Side-chain changes in a minibinder against the RecR Toprim domain

The target was the Toprim domain of recombination protein RecR from Finegoldia magna.

Target sequence: SVITVVEDSMNVISIEKTGEYNGKYHVLGGLLSPRDNIAPQDLNLENLFLRCKKDYVKEVILALSPTTNGDLTTNFIIEVLKNEEYNVKVSRIAMGVP

Starting binder sequence: SERIREVVERVRNLLSGLSVEKLREFGRALLEKADQVPQKEIGSGLMREAKKFAEENGENVRALYFGAFFILQAFNGDKEIVKEAFEELISLN

Folding the sequences together gives this model.
């Protein structure tokens, strides 16, 4: 299966409106932010990694903001998936800058 | 330097669930690993060491990964600067 990782539930609505995506979603509930003291345990990250191990996930699509914190969060998820040898393809899409 | 202290203080805040003693032990483990690996392996080496430390100490693996990752990213993986950051972490009171 394919999971698209989004920052919040409004992003799900935006992607659903395209009518072109049939995979699943994972809502993080925010982004990693050293300045605001938001660490991995403050976000829905552990469940994402559990899903990647437990479910047959072929691809993870990272659909996070192209902001400093969005890039930090994206790069962290990629690094974890790489270093823990998950068998998933990782792709990134740019998510809605107005 | 001032930037190193700022980054280390940010890590302390991000990992506030760990005692200062555990943060110093973490810094020591990462510094020791940094001395063992060449520049090109600093990223993967330190990430693996952070996982090992977290597992051995019953700490949150993702949190310690992020602590190590943040220091690496803040200094573009420059081994010598990253080592200075770990020395600063070891010096916390």
């Amino acid at each position: 299966s394919v999971i698209t990782v989004v920052e919040d539930s409004m992003n799900v609505i935006s992607i659903e409106k395209t009518g072109e995506y049939n995979g699943k979603y994972h809502v993080l509930g925010g982004l990693l932010s050293p300045r605001d003291n938001i660490a991995p345990q403050d976000l829905n990250l552990e469940n994402l990694f559990l899903r990647c191990k437990k479910d047959y996930v072929k691809e993870v699509i990272l659909a996070l903001s192209p902001t400093t914190n969005g890039d930090l969060t994206t790069n962290f998820i990629i690094e974890v998936l790489k270093n823990e040898e998950y068998n998933v393809k990782v792709s990134r899409i740019a998510m809605g800058v107005p | 330097s001032e930037r190193i202290r700022e980054v280390v203080e940010r890590v302390r805040n991000l990992l506030s669930g760990l005692s200062v003693e555990k943060l110093r032990e973490f810094g020591r483990a990462l510094l020791e690993k940094a001395d063992q690996v060449p520049q090109k392996e600093i990223g993967s080496g330190l990430m693996r060491e952070a996982k090992k430390f977290a597992e051995e100490n019953g700490e949150n693996v993702r949190a310690l990964y992020f602590g190590a990752f943040f220091i690496l990213q803040a200094f573009n993986g420059d081994k010598e600067i990253v080592k200075e950051a770990f020395e600063e972490l070891i010096s916390l009171n």

None of the binders was made or assayed, and all structures and effects on binding are predictions.

The first mutant had threonine in place of Arg10 and leucine in place of Arg62, and its binding was predicted to rise sharply. In binder helix 4, Arg62 had formed salt bridges with target Glu46 and Glu84. Leucine gave these up, stayed against target Pro40 and Phe49, and also reached Leu45 and Val80, a largely hydrophobic patch that plausibly suited it better. In helix 1, Thr10 kept target Pro34 but lost Arg35. Neither change was tried alone, and both entered the parent sequence.

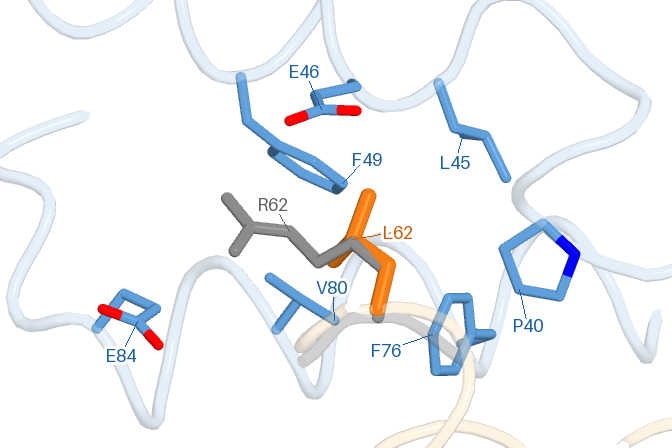
Leucine (orange) in place of Arg62 (gray), with target residues including Pro40, Leu45, Phe49 and Val80 in blue. Each close-up shows one of several predicted models, with close polar atoms joined by dashes; the discussion ignores those that don't recur across predictions.

The mutant with histidine in place of Ser44, threonine in place of Asn60 and valine in place of Phe66 was predicted to bind far less avidly than the parent sequence. It could not be placed reliably on the target. Binder Ser44 and Asn60 had been peripheral, whereas Phe66, in helix 4, had lain against target Leu32, Pro40, Leu72 and Phe76, making loss of that ring a plausible but unproven cause.

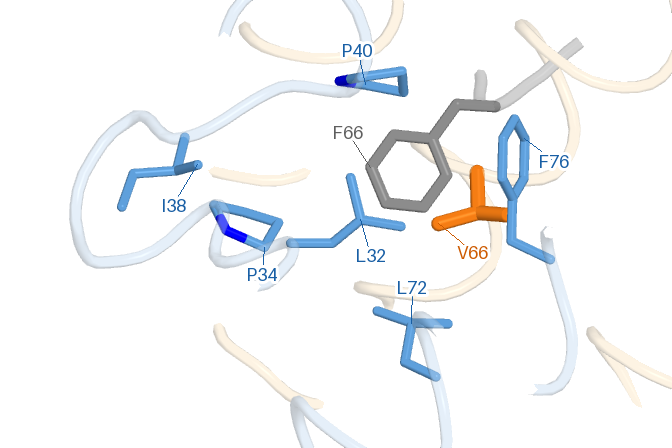
Valine in place of Phe66, near target Leu32, Pro40, Leu72 and Phe76.

Once methionine was put in place of Phe69, the modelled interaction was severely undermined. This helix 4 ring had covered Leu72, Asn75, Phe76 and Glu79 along a target helix. Methionine retained only Phe76 and Glu79, suggesting that a flexible chain could not replace a broad, flat face.

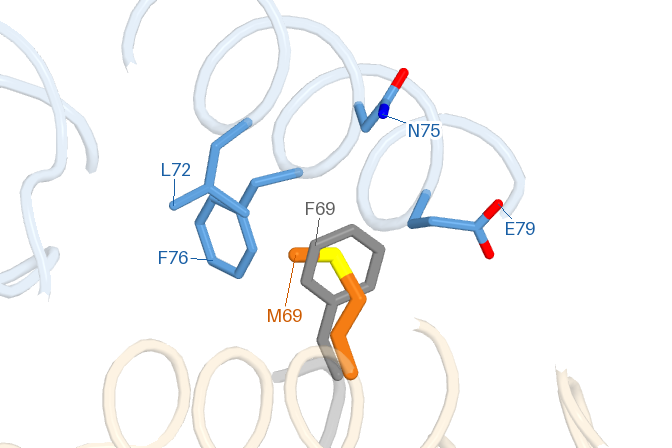
Methionine in place of Phe69, beside target Leu72, Asn75, Phe76 and Glu79.

The binder with leucine in place of Phe69 was expected to bind much less avidly than the parent sequence. Leucine also lost target Leu72 and Asn75, and a new hydrogen bond from binder Gln73 to target Asn75 did not compensate. Hydrophobicity alone seemed insufficient here.

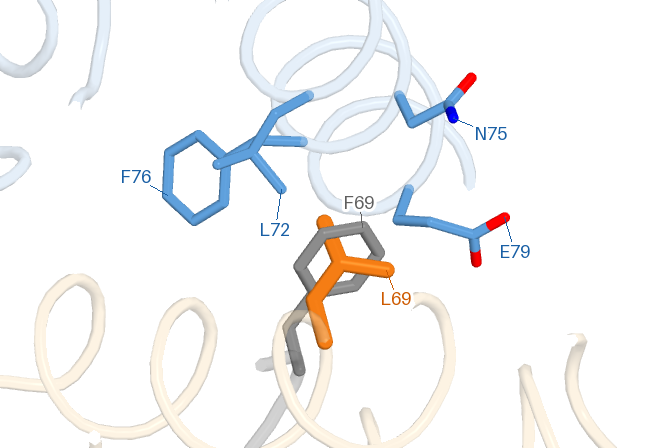
Leucine in place of Phe69, beside target Leu72, Asn75, Phe76 and Glu79.

As a result of glutamine in place of Met47, isoleucine in place of Leu62 and valine in place of Tyr65, predicted affinity decreased greatly. In binder helix 3, Gln47 traded packing against target Glu79 and Asn83 for a hydrogen bond to the Glu79 backbone. Ile62 gained target Phe76 but lost Glu46 and Val80, while Val65 kept Phe76 and lost Val80 and Glu84. The cost could not be assigned to any single change.

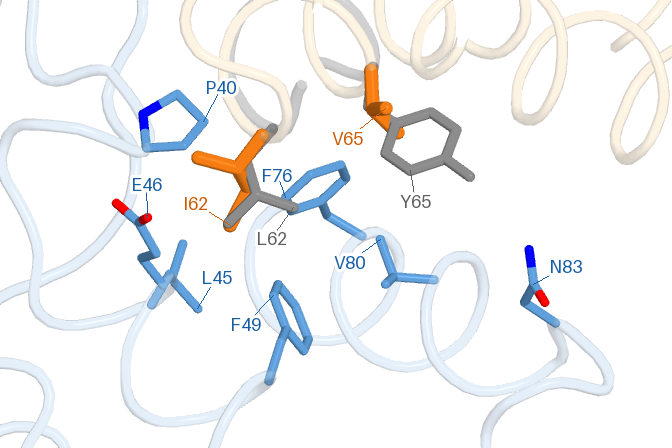
Isoleucine in place of Leu62 and valine in place of Tyr65, near target Phe49, Phe76 and Val80.

For glutamate in place of Ala63 and arginine in place of Phe69, the prediction was that binding would be far down. No dependable bound arrangement emerged. Binder Ala63 had only grazed target Gln41, while arginine brought a charge where losing the ring had already proved costly, although the two effects were not separated.

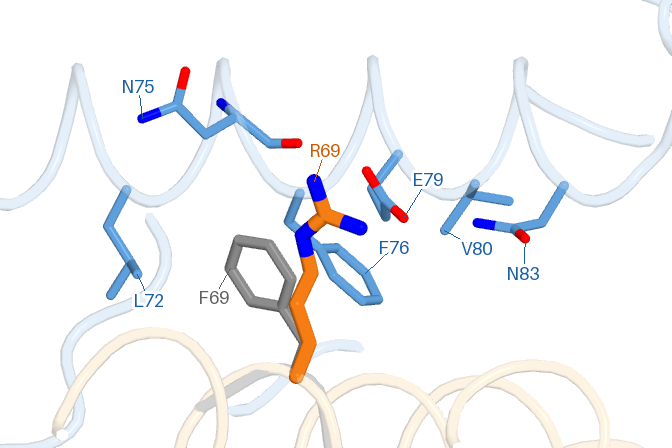
Arginine in place of Phe69, overlaid on the parent's pose beside target Leu72, Asn75, Phe76 and Glu79.

If isoleucine was put in place of Phe66, binding was predicted to fall steeply. Isoleucine still met target Pro40 and Phe76 but no longer Leu32 or Leu72. The shorter, branched side chain apparently could not span the space between the target's loop and helix.

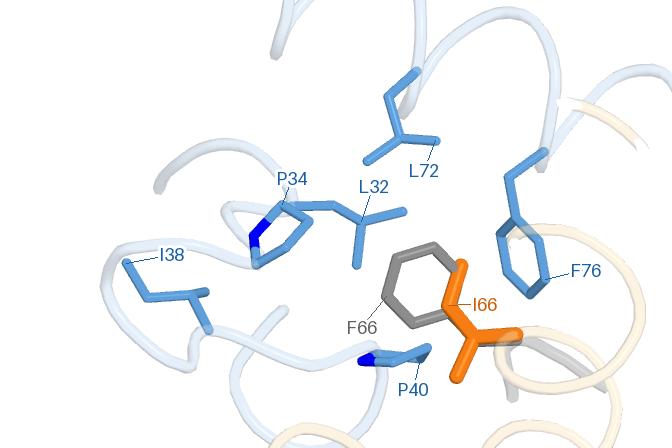
Isoleucine in place of Phe66, near target Leu32, Pro40, Leu72 and Phe76.

The mutant with tyrosine in place of Met47 and tryptophan in place of Tyr65 was expected to bind far less avidly than the parent sequence. The original side chains had rested on the target between Phe76 and Glu84. Larger rings may have crowded that surface, but the modelled complex was too uncertain to show this.

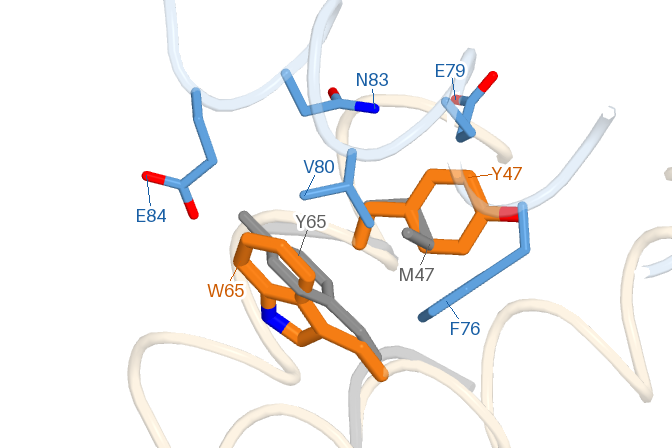
Tyrosine in place of Met47 and tryptophan in place of Tyr65, overlaid on the parent's pose near target Phe76, Glu79 and Glu84.

Once serine stood in place of Phe66, the computed interaction was greatly weakened. Like isoleucine, this small polar residue kept target Pro40 and Phe76 and lost Leu32 and Leu72. The same loss with such different chemistry pointed to the size and shape of the ring.

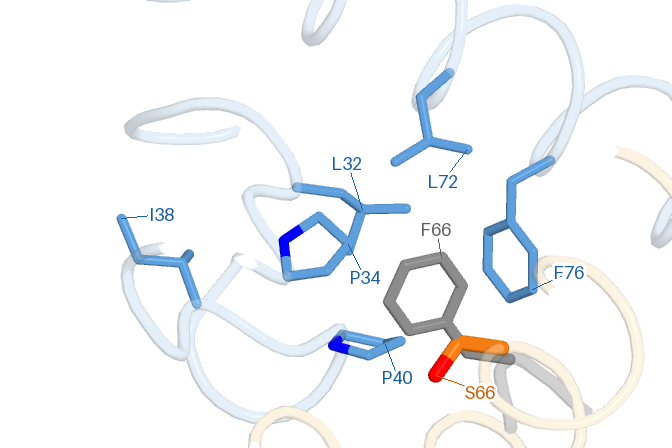
Serine in place of Phe66, near target Leu32, Pro40, Leu72 and Phe76.

The binder with serine in place of Asn13 was expected to bind about as avidly as the parent sequence. A glancing contact from helix 1 to target Asn37 became a hydrogen bond, perhaps worth little in competition with water. The change was not kept.

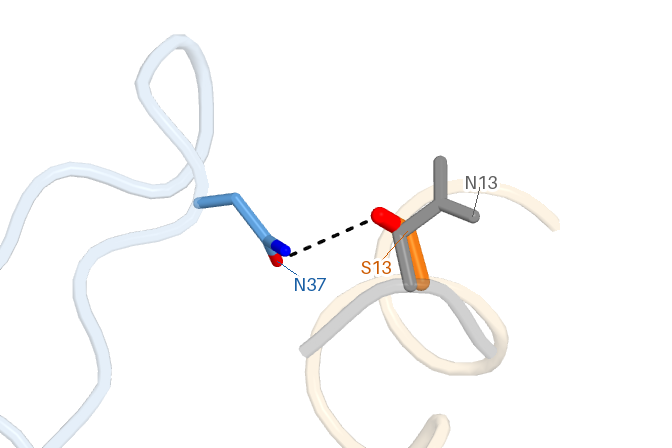
Serine in place of Asn13, beside target Asn37.

As a result of valine in place of Phe70, predicted affinity increased. Both side chains met target Pro34 from helix 4, and binder Phe66 now also reached target Ala39. The smaller residue may have let the neighbouring ring settle against the target loop. Val70 joined the parent sequence.

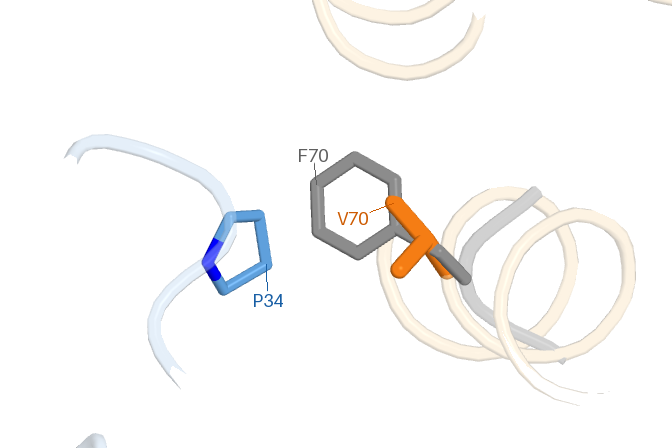
Valine in place of Phe70, beside target Pro34.

For lysine in place of Arg48, predicted binding was flat. Either residue offered a positive charge from helix 3 and only brushed target Asn83. A new hydrogen bond between the binder's Leu14 backbone and target Asn37 made no evident difference, and Arg48 stayed.

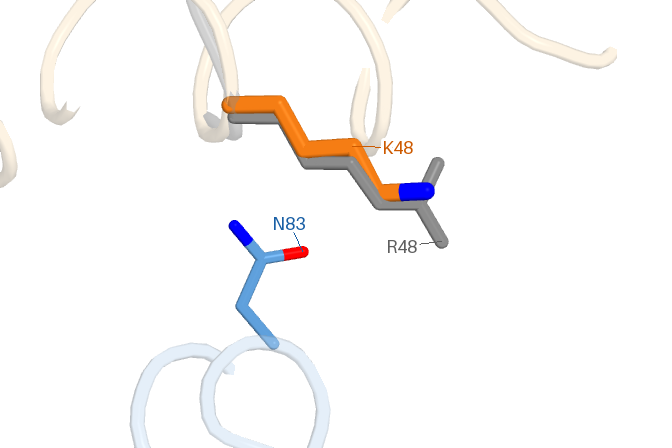
Lysine in place of Arg48, near target Asn83.

If the binder received phenylalanine in place of Lys51, lysine in place of Asn60 and valine in place of Tyr65, binding was predicted to go down. Phe51 reached target Val80 but gave up the salt bridge to Glu84. Val65 lost target Val80 and the hydrogen bond to Glu84, and Lys60, in a binder loop, made no lasting contact. Leaving that carboxylate without these partners may have contributed.

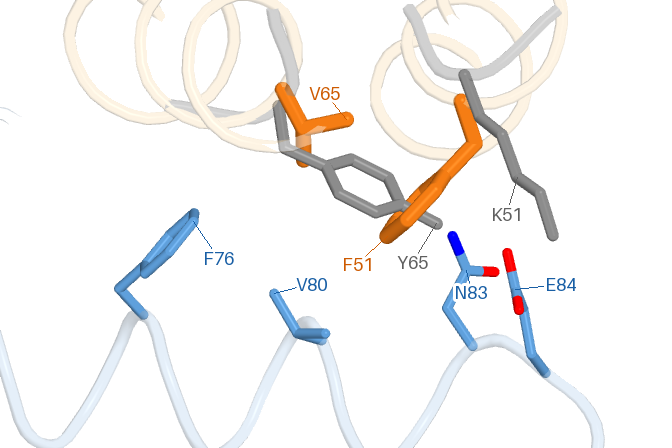
Phenylalanine in place of Lys51 and valine in place of Tyr65, near target Phe76, Val80 and Glu84.

The mutant with glutamate in place of Arg3, valine in place of Glu59 and tyrosine in place of Glu88 was predicted to bind about as well as the parent sequence. These positions, in helix 1, a loop and helix 5, did not engage the target consistently before or after, and the changes were dropped.

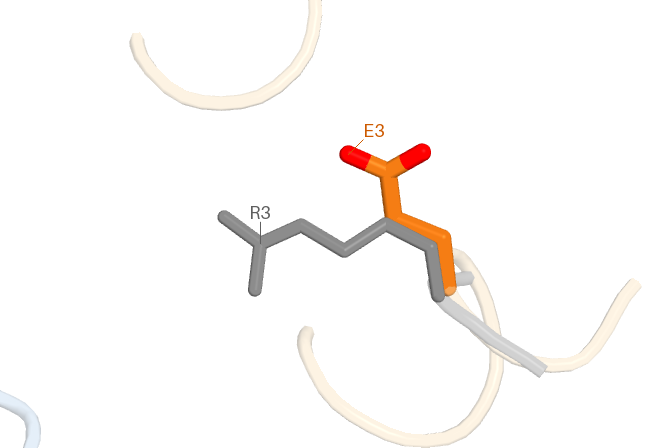
Glutamate in place of Arg3, with no target residue near enough to draw.

Once threonine was put in place of Gly43, glutamine in place of Tyr65 and leucine in place of Val82, the modelled interaction was strengthened. Thr43 gave helix 3 a new contact with target Glu79, Gln65 kept only target Phe76, and Leu82 lay outside the interface. Binder Met47 and Leu62 now also met Phe76, and binder Lys51 moved its salt bridge from target Glu84 to Glu85. Closer packing around Phe76 may have outweighed the lost tyrosine contacts, though no change was isolated. All three entered the parent sequence.

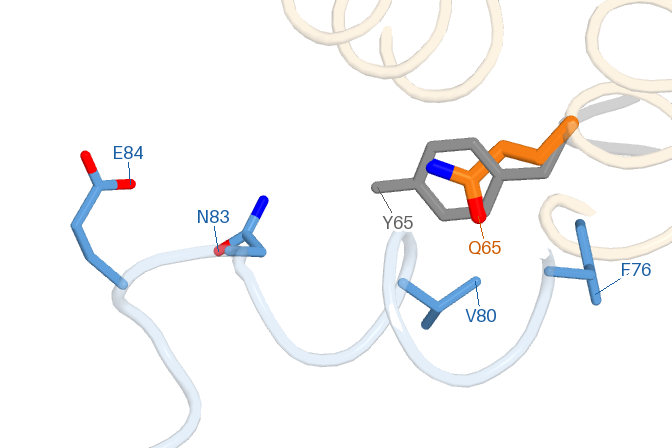
Glutamine in place of Tyr65, near target Phe76, Val80 and Glu84.

The binder with asparagine in place of Ala63 was expected to bind about as avidly as the parent sequence. Where alanine had scarcely reached target Gln41, asparagine hydrogen-bonded to its backbone and side chain. The cost of shedding water may have cancelled the gain, and alanine was retained.

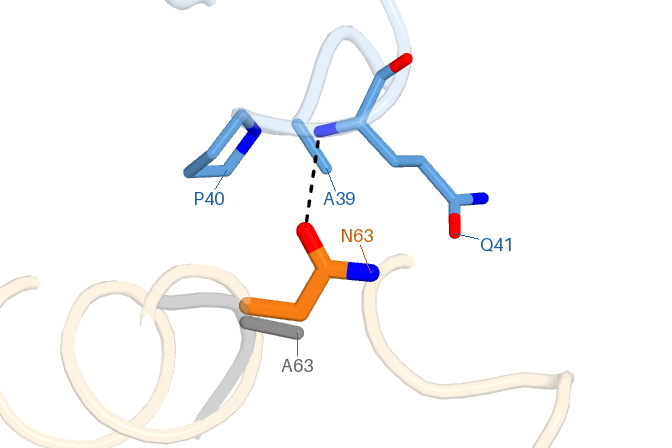
Asparagine in place of Ala63, beside target Ala39, Pro40 and Gln41.

With tyrosine in place of Phe69, predicted affinity held. Tyrosine preserved the contacts with target Leu72, Asn75, Phe76 and Glu79, supporting the inference that this position needed an aromatic ring. The hydroxyl brought no clear benefit, and Phe69 remained.

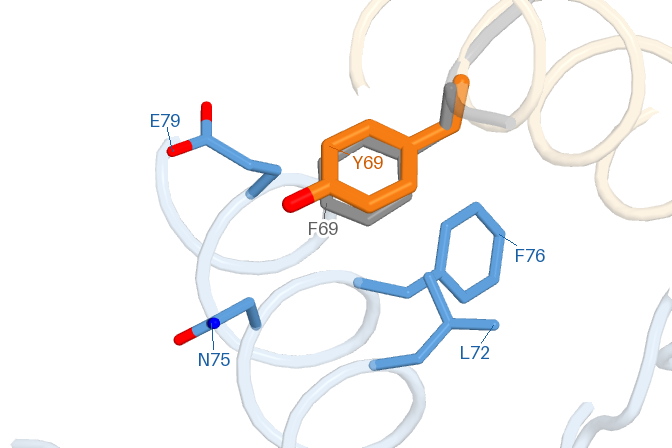
Tyrosine in place of Phe69, beside target Leu72, Asn75, Phe76 and Glu79.

For isoleucine in place of Phe66, now in the updated parent sequence, predicted binding was far down. Isoleucine kept target Pro40 and Phe76 but surrendered Leu32, Pro34, Ala39 and Leu72. Gains elsewhere, including a hydrogen bond from binder Asn60 to target Glu46, did not offset this.

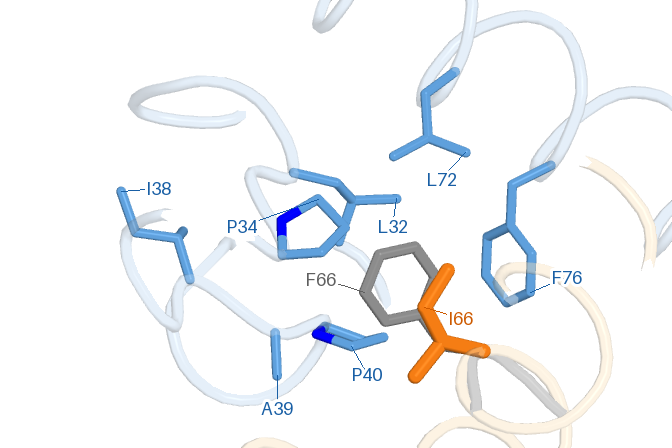
Isoleucine in place of Phe66, near target Leu32, Pro34, Ala39, Pro40, Leu72 and Phe76.

If glutamate was put in place of Leu14, threonine in place of Arg48 and leucine in place of Lys51, binding was predicted to fall. Glu14 kept target Asn37 but lost the nonpolar contact with Pro34. The salt bridges from binder Arg48 to target Glu84 and from binder Lys51 to target Glu85 also disappeared. Any of these losses could have mattered.

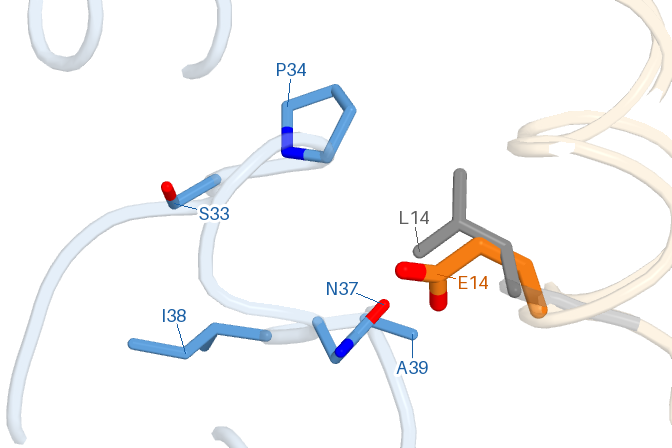
Glutamate in place of Leu14, near target Pro34 and Asn37.

The best design overall carried Thr10, Thr43, Leu62, Gln65, Val70 and Leu82. It had a confidently modelled interface and was predicted to bind far better than the starting binder.

Final binder sequence: SERIREVVETVRNLLSGLSVEKLREFGRALLEKADQVPQKEITSGLMREAKKFAEENGENVLALQFGAFVILQAFNGDKEILKEAFEELISLN

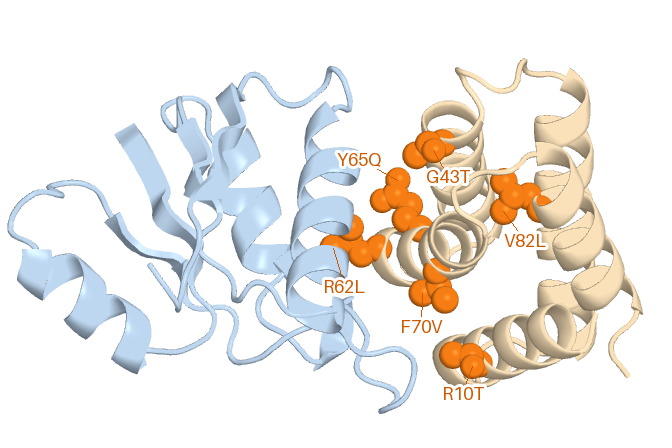
The final complex, with the target pale blue, the binder pale orange and side chains that differ from the start as orange spheres.

The predictions favored an interface carried by binder helix 4 and centred on target Phe76. They called for phenylalanine at binder position 66, spanning target Leu32 and Leu72, and phenylalanine or tyrosine at 69, lying along the target helix. Leucine at 62 appeared to suit the hydrophobic patch around target Leu45, Phe49 and Val80, though it arrived with another change. Bulk was not favored everywhere, since valine outperformed phenylalanine at 70. At 65, glutamine was accommodated, whereas valine and tryptophan appeared only in combinations with weaker predicted binding.

Around this core, the favored binder kept Thr10 and Leu14 against target Pro34, Thr43 and Met47 against target Glu79, and positive charges at 48 and 51 facing target Glu84 and Glu85, although the evidence for these came mainly from combined changes. Extra hydrogen bonds at the rim and changes away from the interface offered no computed gain. The clearest thing to avoid was a non-aromatic side chain at binder position 66 or 69.